# Pairing a minibinder with the strands of a bacterial lipoprotein

The target is a lipoprotein from Actinomycetota, or possibly one domain of it. Its binding site consists mostly of two β-strands, one rich in acidic residues and the other more hydrophobic.

Target sequence: MALAAVLMLVGSACSKGRGGSVTSYGVFAQKFRYNGMPASIKTGNIQINFSNRESFSIVHEMIVAQVPSGKTAQDLIESAKVAGCEGGGDCESQYLHFGEVDDVSTGATISGVFDLPPGQYFLACWQQGTPEGTDNGPTHLSIGMVHVFTVTP

Starting minibinder, 73 residues: DRLHVKPRFRGVRVDIDVERDGDDIRVEVEVENDDDDLTVDVEVDIEDDGTVVIDMEVEDDDGDELARFFLTV

Folding the sequences together gives this model.
């Protein structure tokens, strides 16, 4: 059952700060690559502070998904090159997602908290934006926008 | 200046759009939830200095937090 709500605010208002206790990692997208995520991290509630630091107006995403047994980063890249897989769809949803942030604009930073059991995971982007501002380029995963990492006990 | 972010977790989809025009700030948050077992809570605060804080929590039926997304603009 779907629930949809729209909230629109215009103006200035007072605010509250926010706190939490999790293991935190800074990750940024630049030149169609993820940067800053270690190759190995401990299991648990993981905060990823994701920033889009491209030098041009573009959207990126960061899916957090499990690497299928026996697959490599190159296998993931090749999966995005299959005809009909442009921009993801069923080709993206075949992977087990643990959370994601889509359509992160240049200059934006968003934090997500993900519960990651031990295993192998990857960050990836299925967007098709180009530096020229079109939305018909190669899927970013297919040109290498992926980072595989291990979560240990 | 305009900033757009779409957090996702299972059947929960959030679309966040923040637009600045001088001192004027427009914040639009759209939430869609296809997962009957989940509750989504979104808090939007605009600070006196114009900083926008958006905090989204996804909980299960037991009240346990399964995912959290937040941004400061």
């Amino acid at each position: 059952m779907a629930l949809a709500a729209v909230l629109m605010l215009v103006g200035s208002a007072c605010s509250k700060g926010r706190g939490g206790s999790v293991t935190s990692y800074g990750v940024f997208a630049q030149k169609f690559r993820y940067n800053g995520m270690p190759a190995s991290i401990k299991t648990g509630n993981i905060q990823i502070n994701f920033s889009n630091r491209e030098s041009f107006s573009i959207v990126h995403e960061m899916i957090v998904a499990q690497v299928p047994s026996g697959k490599t980063a190159q296998d993931l890249i090749e999966s995005a090159k299959v005809a009909g897989c442009e921009g993801g769809g069923d080709c993206e949803s075949q992977y087990l997602h643990f959370g994601e942030v889509d359509d992160v604009s240049t200059g934006a930073t968003i934090s997500g908290v993900f519960d990651l059991p031990p295993g192998q995971y990857f960050l990836a982007c299925w967007q098709q934006g180009t530096p020229e501002g079109t939305d018909n380029g190669p899927t970013h995963l297919s040109i290498g926008m992926v980072h595989v990492f291990t979560v240990t006990p | 200046d305009r900033l757009h972010v779409k957090p996702r977790f299972r059947g929960v989809r959030v679309d966040i759009d923040v637009e600045r025009d001088g001192d004027d700030i427009r914040v639009e948050v759209e939430v869609e939830n296809d997962d009957d077992d989940l509750t989504v809570d979104v808090e939007v605060d605009i600070e006196d200095d114009g900083t926008v804080v958006i905090d989204m929590e996804v909980e299960d039926d037991d009240g346990d937090e399964l995912a959290r997304f937040f941004l400061t603009v």

All structures and effects on binding here are computed rather than measured, and reflect how a structure prediction model judges the interface.

In the starting model, binder strand 1 forms backbone hydrogen bonds with target E100, D102 and S105. Binder strand 6 pairs with target S111 and V113. Mutations always refer to the binder.

## Strand 1 and the acidic edge

The first variant, R8K with E43H and E59F, outperforms the start by a wide margin in silico. Lysine keeps arginine's backbone hydrogen bond and packing with target E100, preserves the salt bridge to D102, and now also packs against D102. Binder positions 43 and 59, in strands 4 and 5, have no stable target contact before or after. The shorter cation may fit this acidic patch better, but the binder also shifts, and no single mutation can take the credit. All three carry forward as the running best.

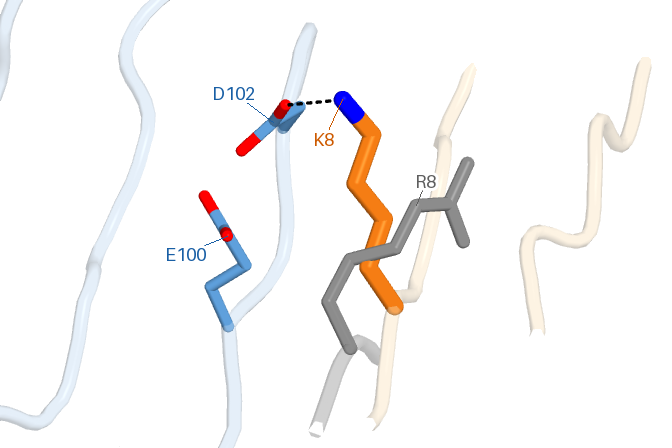
R8K beside target E100 and D102, with the old side chain gray, the new one orange and target residues blue. Here and below, any dashes link polar atoms that lie close in one sampled model; only those that persist from model to model count as bonds in the text.

## The paired strands and the loop before strand 6

P7L, E65F and R68V together are strongly disfavored by the calculation. In the running best, binder P7 rests on target I110, loop residue E65 lies against target R18, and binder R68 pairs with target V113. The variant cannot be placed reliably, so its contacts are unknown. Removing an acid beside an arginine may contribute.

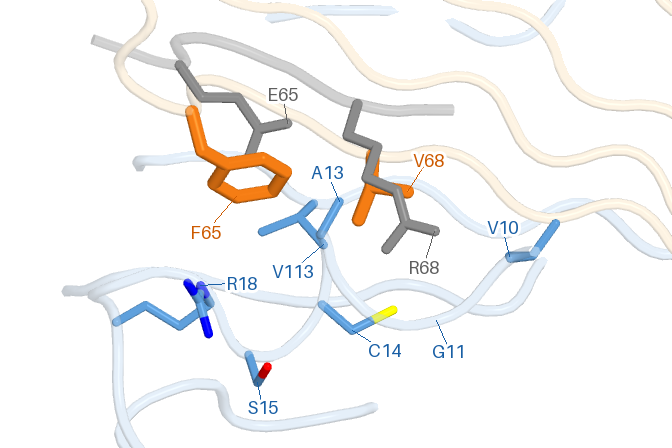
R68V and E65F, with target residues including R18 and V113.

Combining K8S, E65S and L71Q is predicted to be very harmful, and leaves the binding geometry uncertain. Serine cannot reproduce lysine's salt bridge to target D102, while glutamine puts a polar amide where strand 6 meets the hydrophobic target I110.

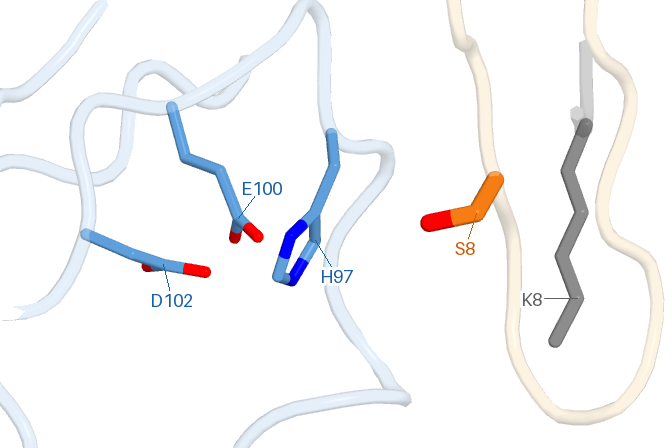
K8S near target H97, E100 and D102.

With L3I, K6R and F70M, the binder is predicted to bind much more weakly. Isoleucine still touches target A108. Arginine keeps the backbone bond to target D102 but loses lysine's packing and salt bridge with D103. Methionine likewise keeps the backbone bond to target S111 but loses the ring's packing on Q47 and S111. The binder shifts, and its E65 leaves target R18. Backbone pairing alone appears insufficient.

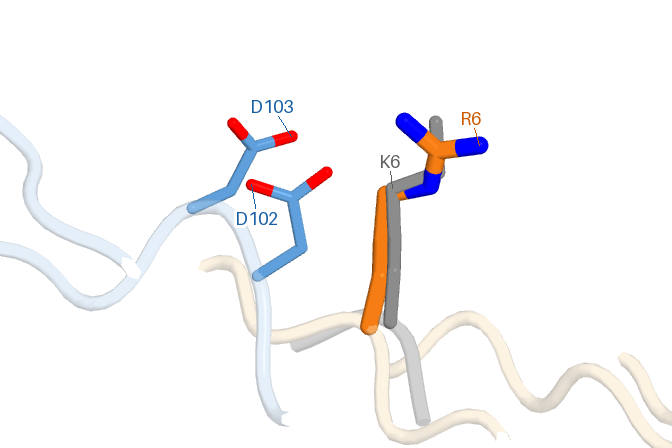
K6R alongside target D102 and D103.

The variant carrying L66D, R68K and F70M underperforms badly in silico. It alters a loop residue whose backbone bonds to target R18, plus strand 6 residues that lie against target V113, Q47 and S111. No dependable complex emerges. The recurrence of F70M suggests that the ring matters, without proving it.

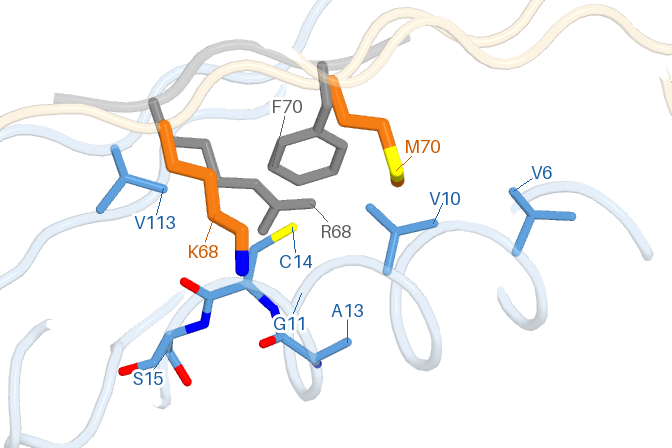
F70M and R68K overlaid on the earlier pose, with target residues including C14, S15 and V113.

The calculation heavily disfavors E57Q, E65A and L66W, finding no convincing placement. Binder position 57, in strand 5, has no lasting target contact to lose, but both loop residues engage target R18 in the running best. Deleting the acid and adding a bulky indole next door could disturb that arrangement.

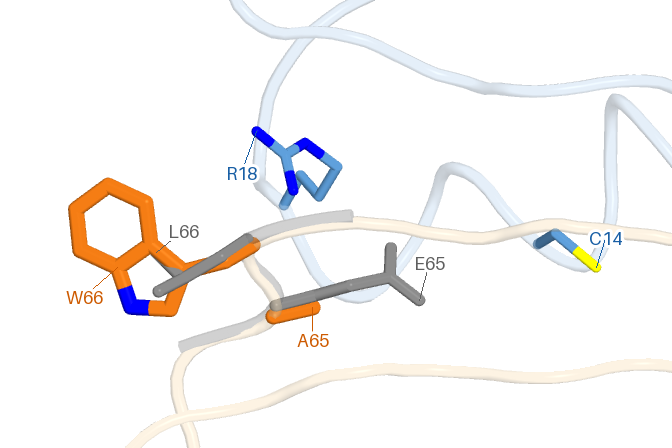
E65A and L66W on the earlier pose, near target C14 and R18.

## Side chains along both strands

K8G, F69L and L71Y are predicted to be highly harmful as a set, with no trustworthy pose. Glycine removes the charge facing target D102 and generally destabilizes strands. Leucine replaces a ring that covers target V101, G112 and F114, and tyrosine brings extra bulk to the position facing target I110. Any of these could be costly.

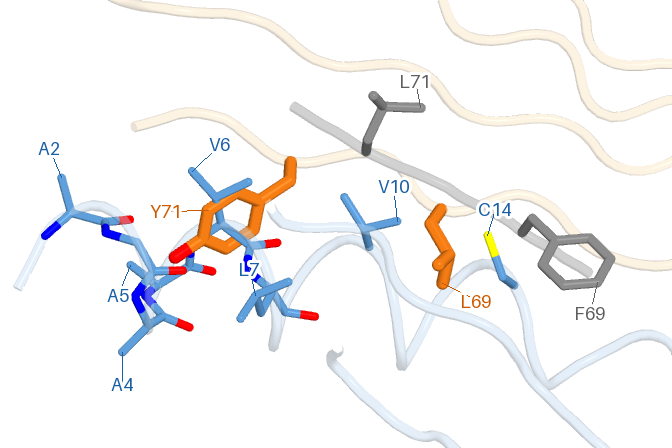
F69L and L71Y on the earlier pose, with target residues including L3, V6, L7 and V10.

Much weaker binding is predicted for E65I, L66K and F69K. The new contacts are unresolved, but the old ones suggest two problems. The loop becomes more positive beside target R18, and a charged amine replaces the ring between hydrophobic target V101 and F114.

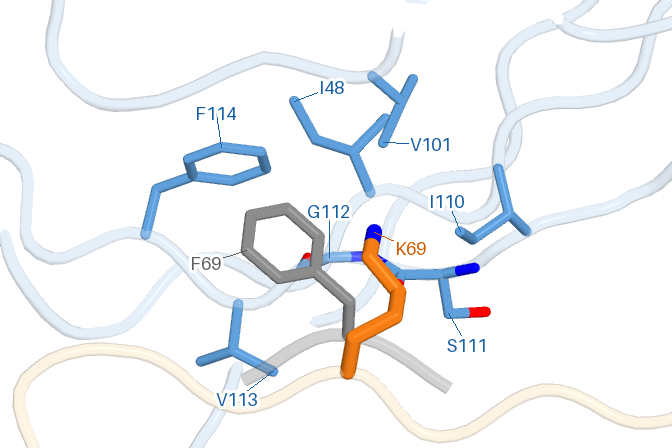
F69K on the earlier pose, among target residues including V101, G112 and F114.

K6E, K8L and F9E, all in strand 1, sharply underperform in silico and give no reliable complex. The original lysines form salt bridges with target D103 and D102, while binder F9 only grazes target F98 and G99. Removing both cations and adding acids probably turns attraction to this edge into repulsion.

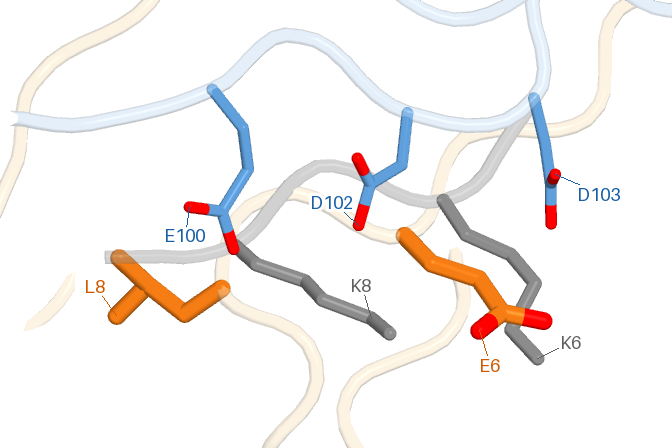
K6E and K8L opposite target E100, D102 and D103.

A variant with E57R, L66P and A67V is predicted to bind more tightly. At the start of strand 6, alanine only brushes target R18 and V113, whereas valine packs against F114. Proline gives up the loop's backbone bond to target R18 and lightly touches V113, F114 and D115. Binder position 57 still makes no stable contact. The pose adjusts, bringing binder F69 against target E100.

Valine's larger hydrophobic surface and preference for strands may help, as may a stiffer loop, although these effects are not separated. This becomes the running best, with all three mutations retained.

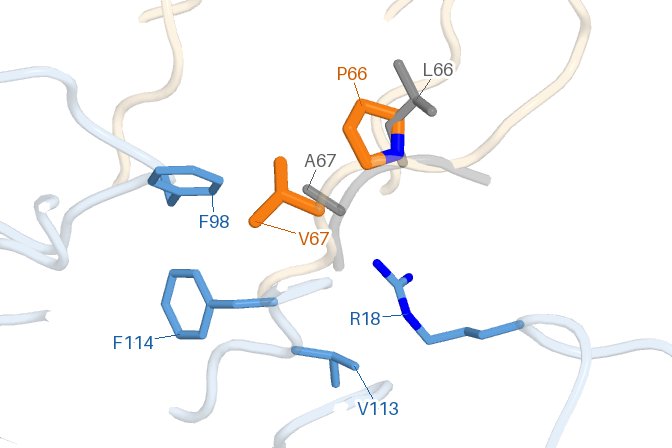
L66P and A67V with target R18, F98, V113 and F114.

## The salt bridges

K8F, E65S and the reversion P66L are strongly disfavored by the calculation. In the updated running best, binder K8 forms salt bridges with target E100 and D102, and binder E65 forms one with target R18. Neither replacement carries a charge, which may explain why the model cannot settle on a placement.

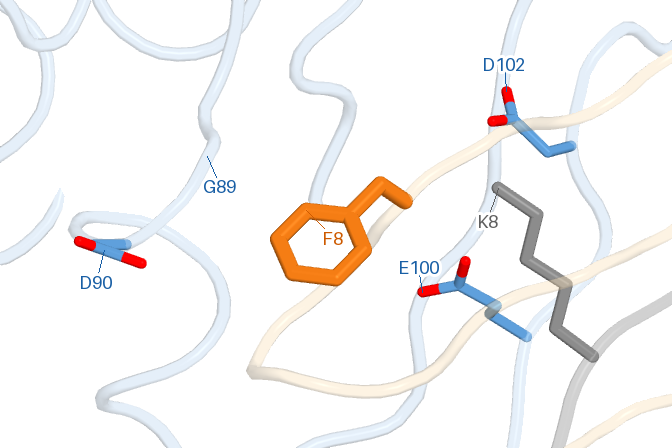
K8F on the earlier pose, with target G89, D90, E100 and D102.

Pairing K8F with E65F and P66D is predicted to be very harmful, again without a dependable pose. The same charges disappear, along with proline's constraint on the loop. An aspartate next to the former glutamate evidently does not compensate.

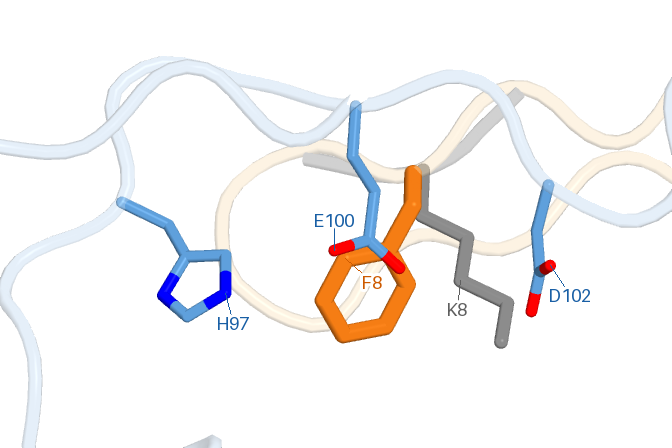
K8F on the earlier pose, beside target H97, E100 and D102.

K8R, R57E and V67L greatly underperform in silico, leaving no clear binding mode. Arginine preserves the charge facing target E100 and D102, and leucine keeps a hydrophobe at the position facing target F114, so shape may matter at either site. The charge reversal at binder position 57 could also contribute, though no contact accounts for that.

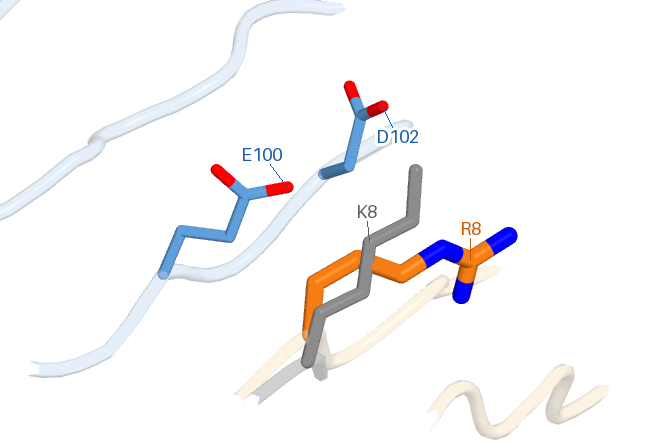
K8R on the earlier pose, facing target E100 and D102.

## The aromatic pair on strand 6

With H4Y, R68W and F70Q, predicted binding is far weaker. Tyrosine keeps histidine's hydrogen bonds to target S105 and adds packing on target V59 and S105. Tryptophan gains packing on target R18 and V113. Glutamine keeps its backbone bond but loses the ring's packing on target Q47 and S111.

Elsewhere, binder L3 reaches target G107, binder F69 trades target E100 for I110, and binder L71 loses I110. The added contacts seem not to offset the losses along strand 6.

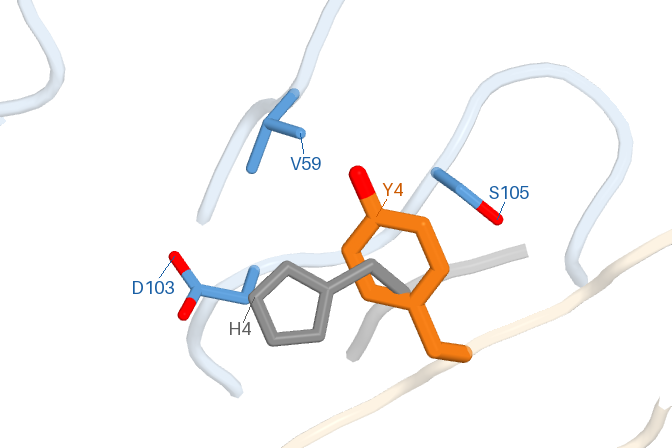
H4Y with target V59, D103 and S105.

The calculation strongly disfavors L3I, E65Y and F69S, and cannot position this binder with confidence. The change facing target A108 is conservative. Likelier causes are losing the salt bridge to target R18 and shrinking the ring that spans target E100, V101, G112 and F114 to a small polar group.

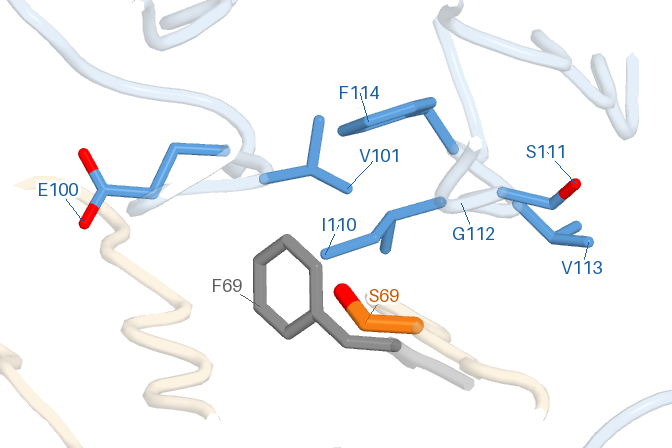
F69S with target residues including E100, V101, G112 and F114.

K8Q, F69N and F70L are predicted to be severely harmful, with no credible pose. Glutamine lacks the charge that complements the target's acids, and strand 6 loses both rings, probably leaving less surface to cover target V101, F114 and Q47.

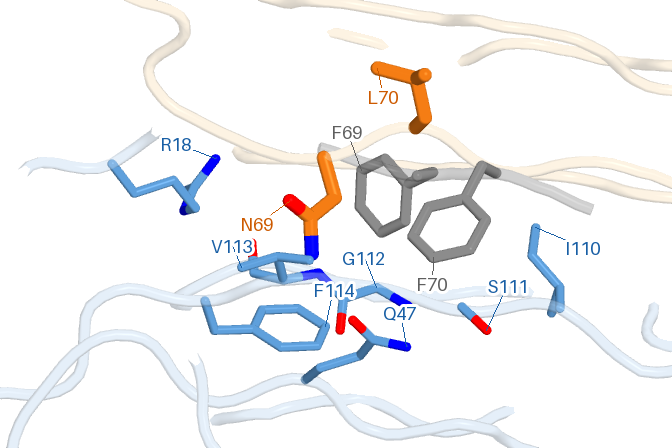
F69N and F70L on the earlier pose, with target residues including Q47, S111 and F114.

## What this target wants

The best design overall carries R8K, E43H, E57R, E59F, L66P and A67V. It far outperforms the start in silico, and its interface is modelled with confidence.

Final sequence: DRLHVKPKFRGVRVDIDVERDGDDIRVEVEVENDDDDLTVDVHVDIEDDGTVVIDMRVFDDDGDEPVRFFLTV

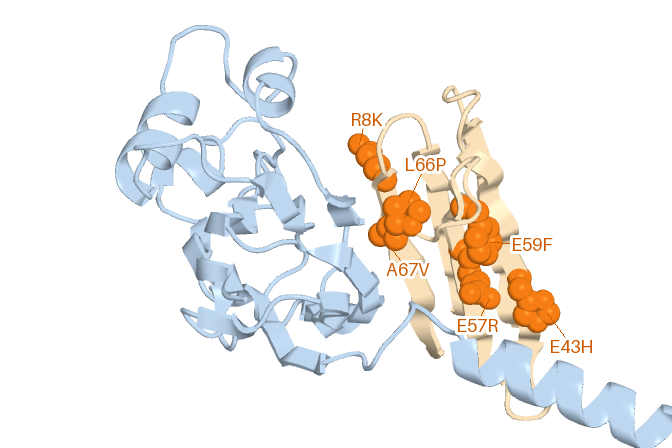
The final complex, with the target pale blue, the binder pale orange and side chains that differ from the start as orange spheres.

The predictions favor a binder that pairs its backbone with both target strands and matches the chemistry of each. Because mutations always come in groups, preferences at single positions remain inferences.

On strand 1, the calculations favor lysines at positions 6 and 8, facing target E100, D102 and D103. Binder H4 bonds to target S105, while binder L3, V5, P7 and F9 supply nonpolar packing against target A108, V104, I110 and F98. In the loop, the favored design has an acid at position 65 for target R18, followed by proline.

On strand 6, the predictions favor valine at 67 against target F114, phenylalanine at 69 over V101, G112 and F114, another phenylalanine at 70 against Q47 and S111, and leucine at 71 on I110. They disfavor designs that put acids opposite the acidic edge, remove the salt bridges, or replace either ring with a smaller, more flexible or polar side chain.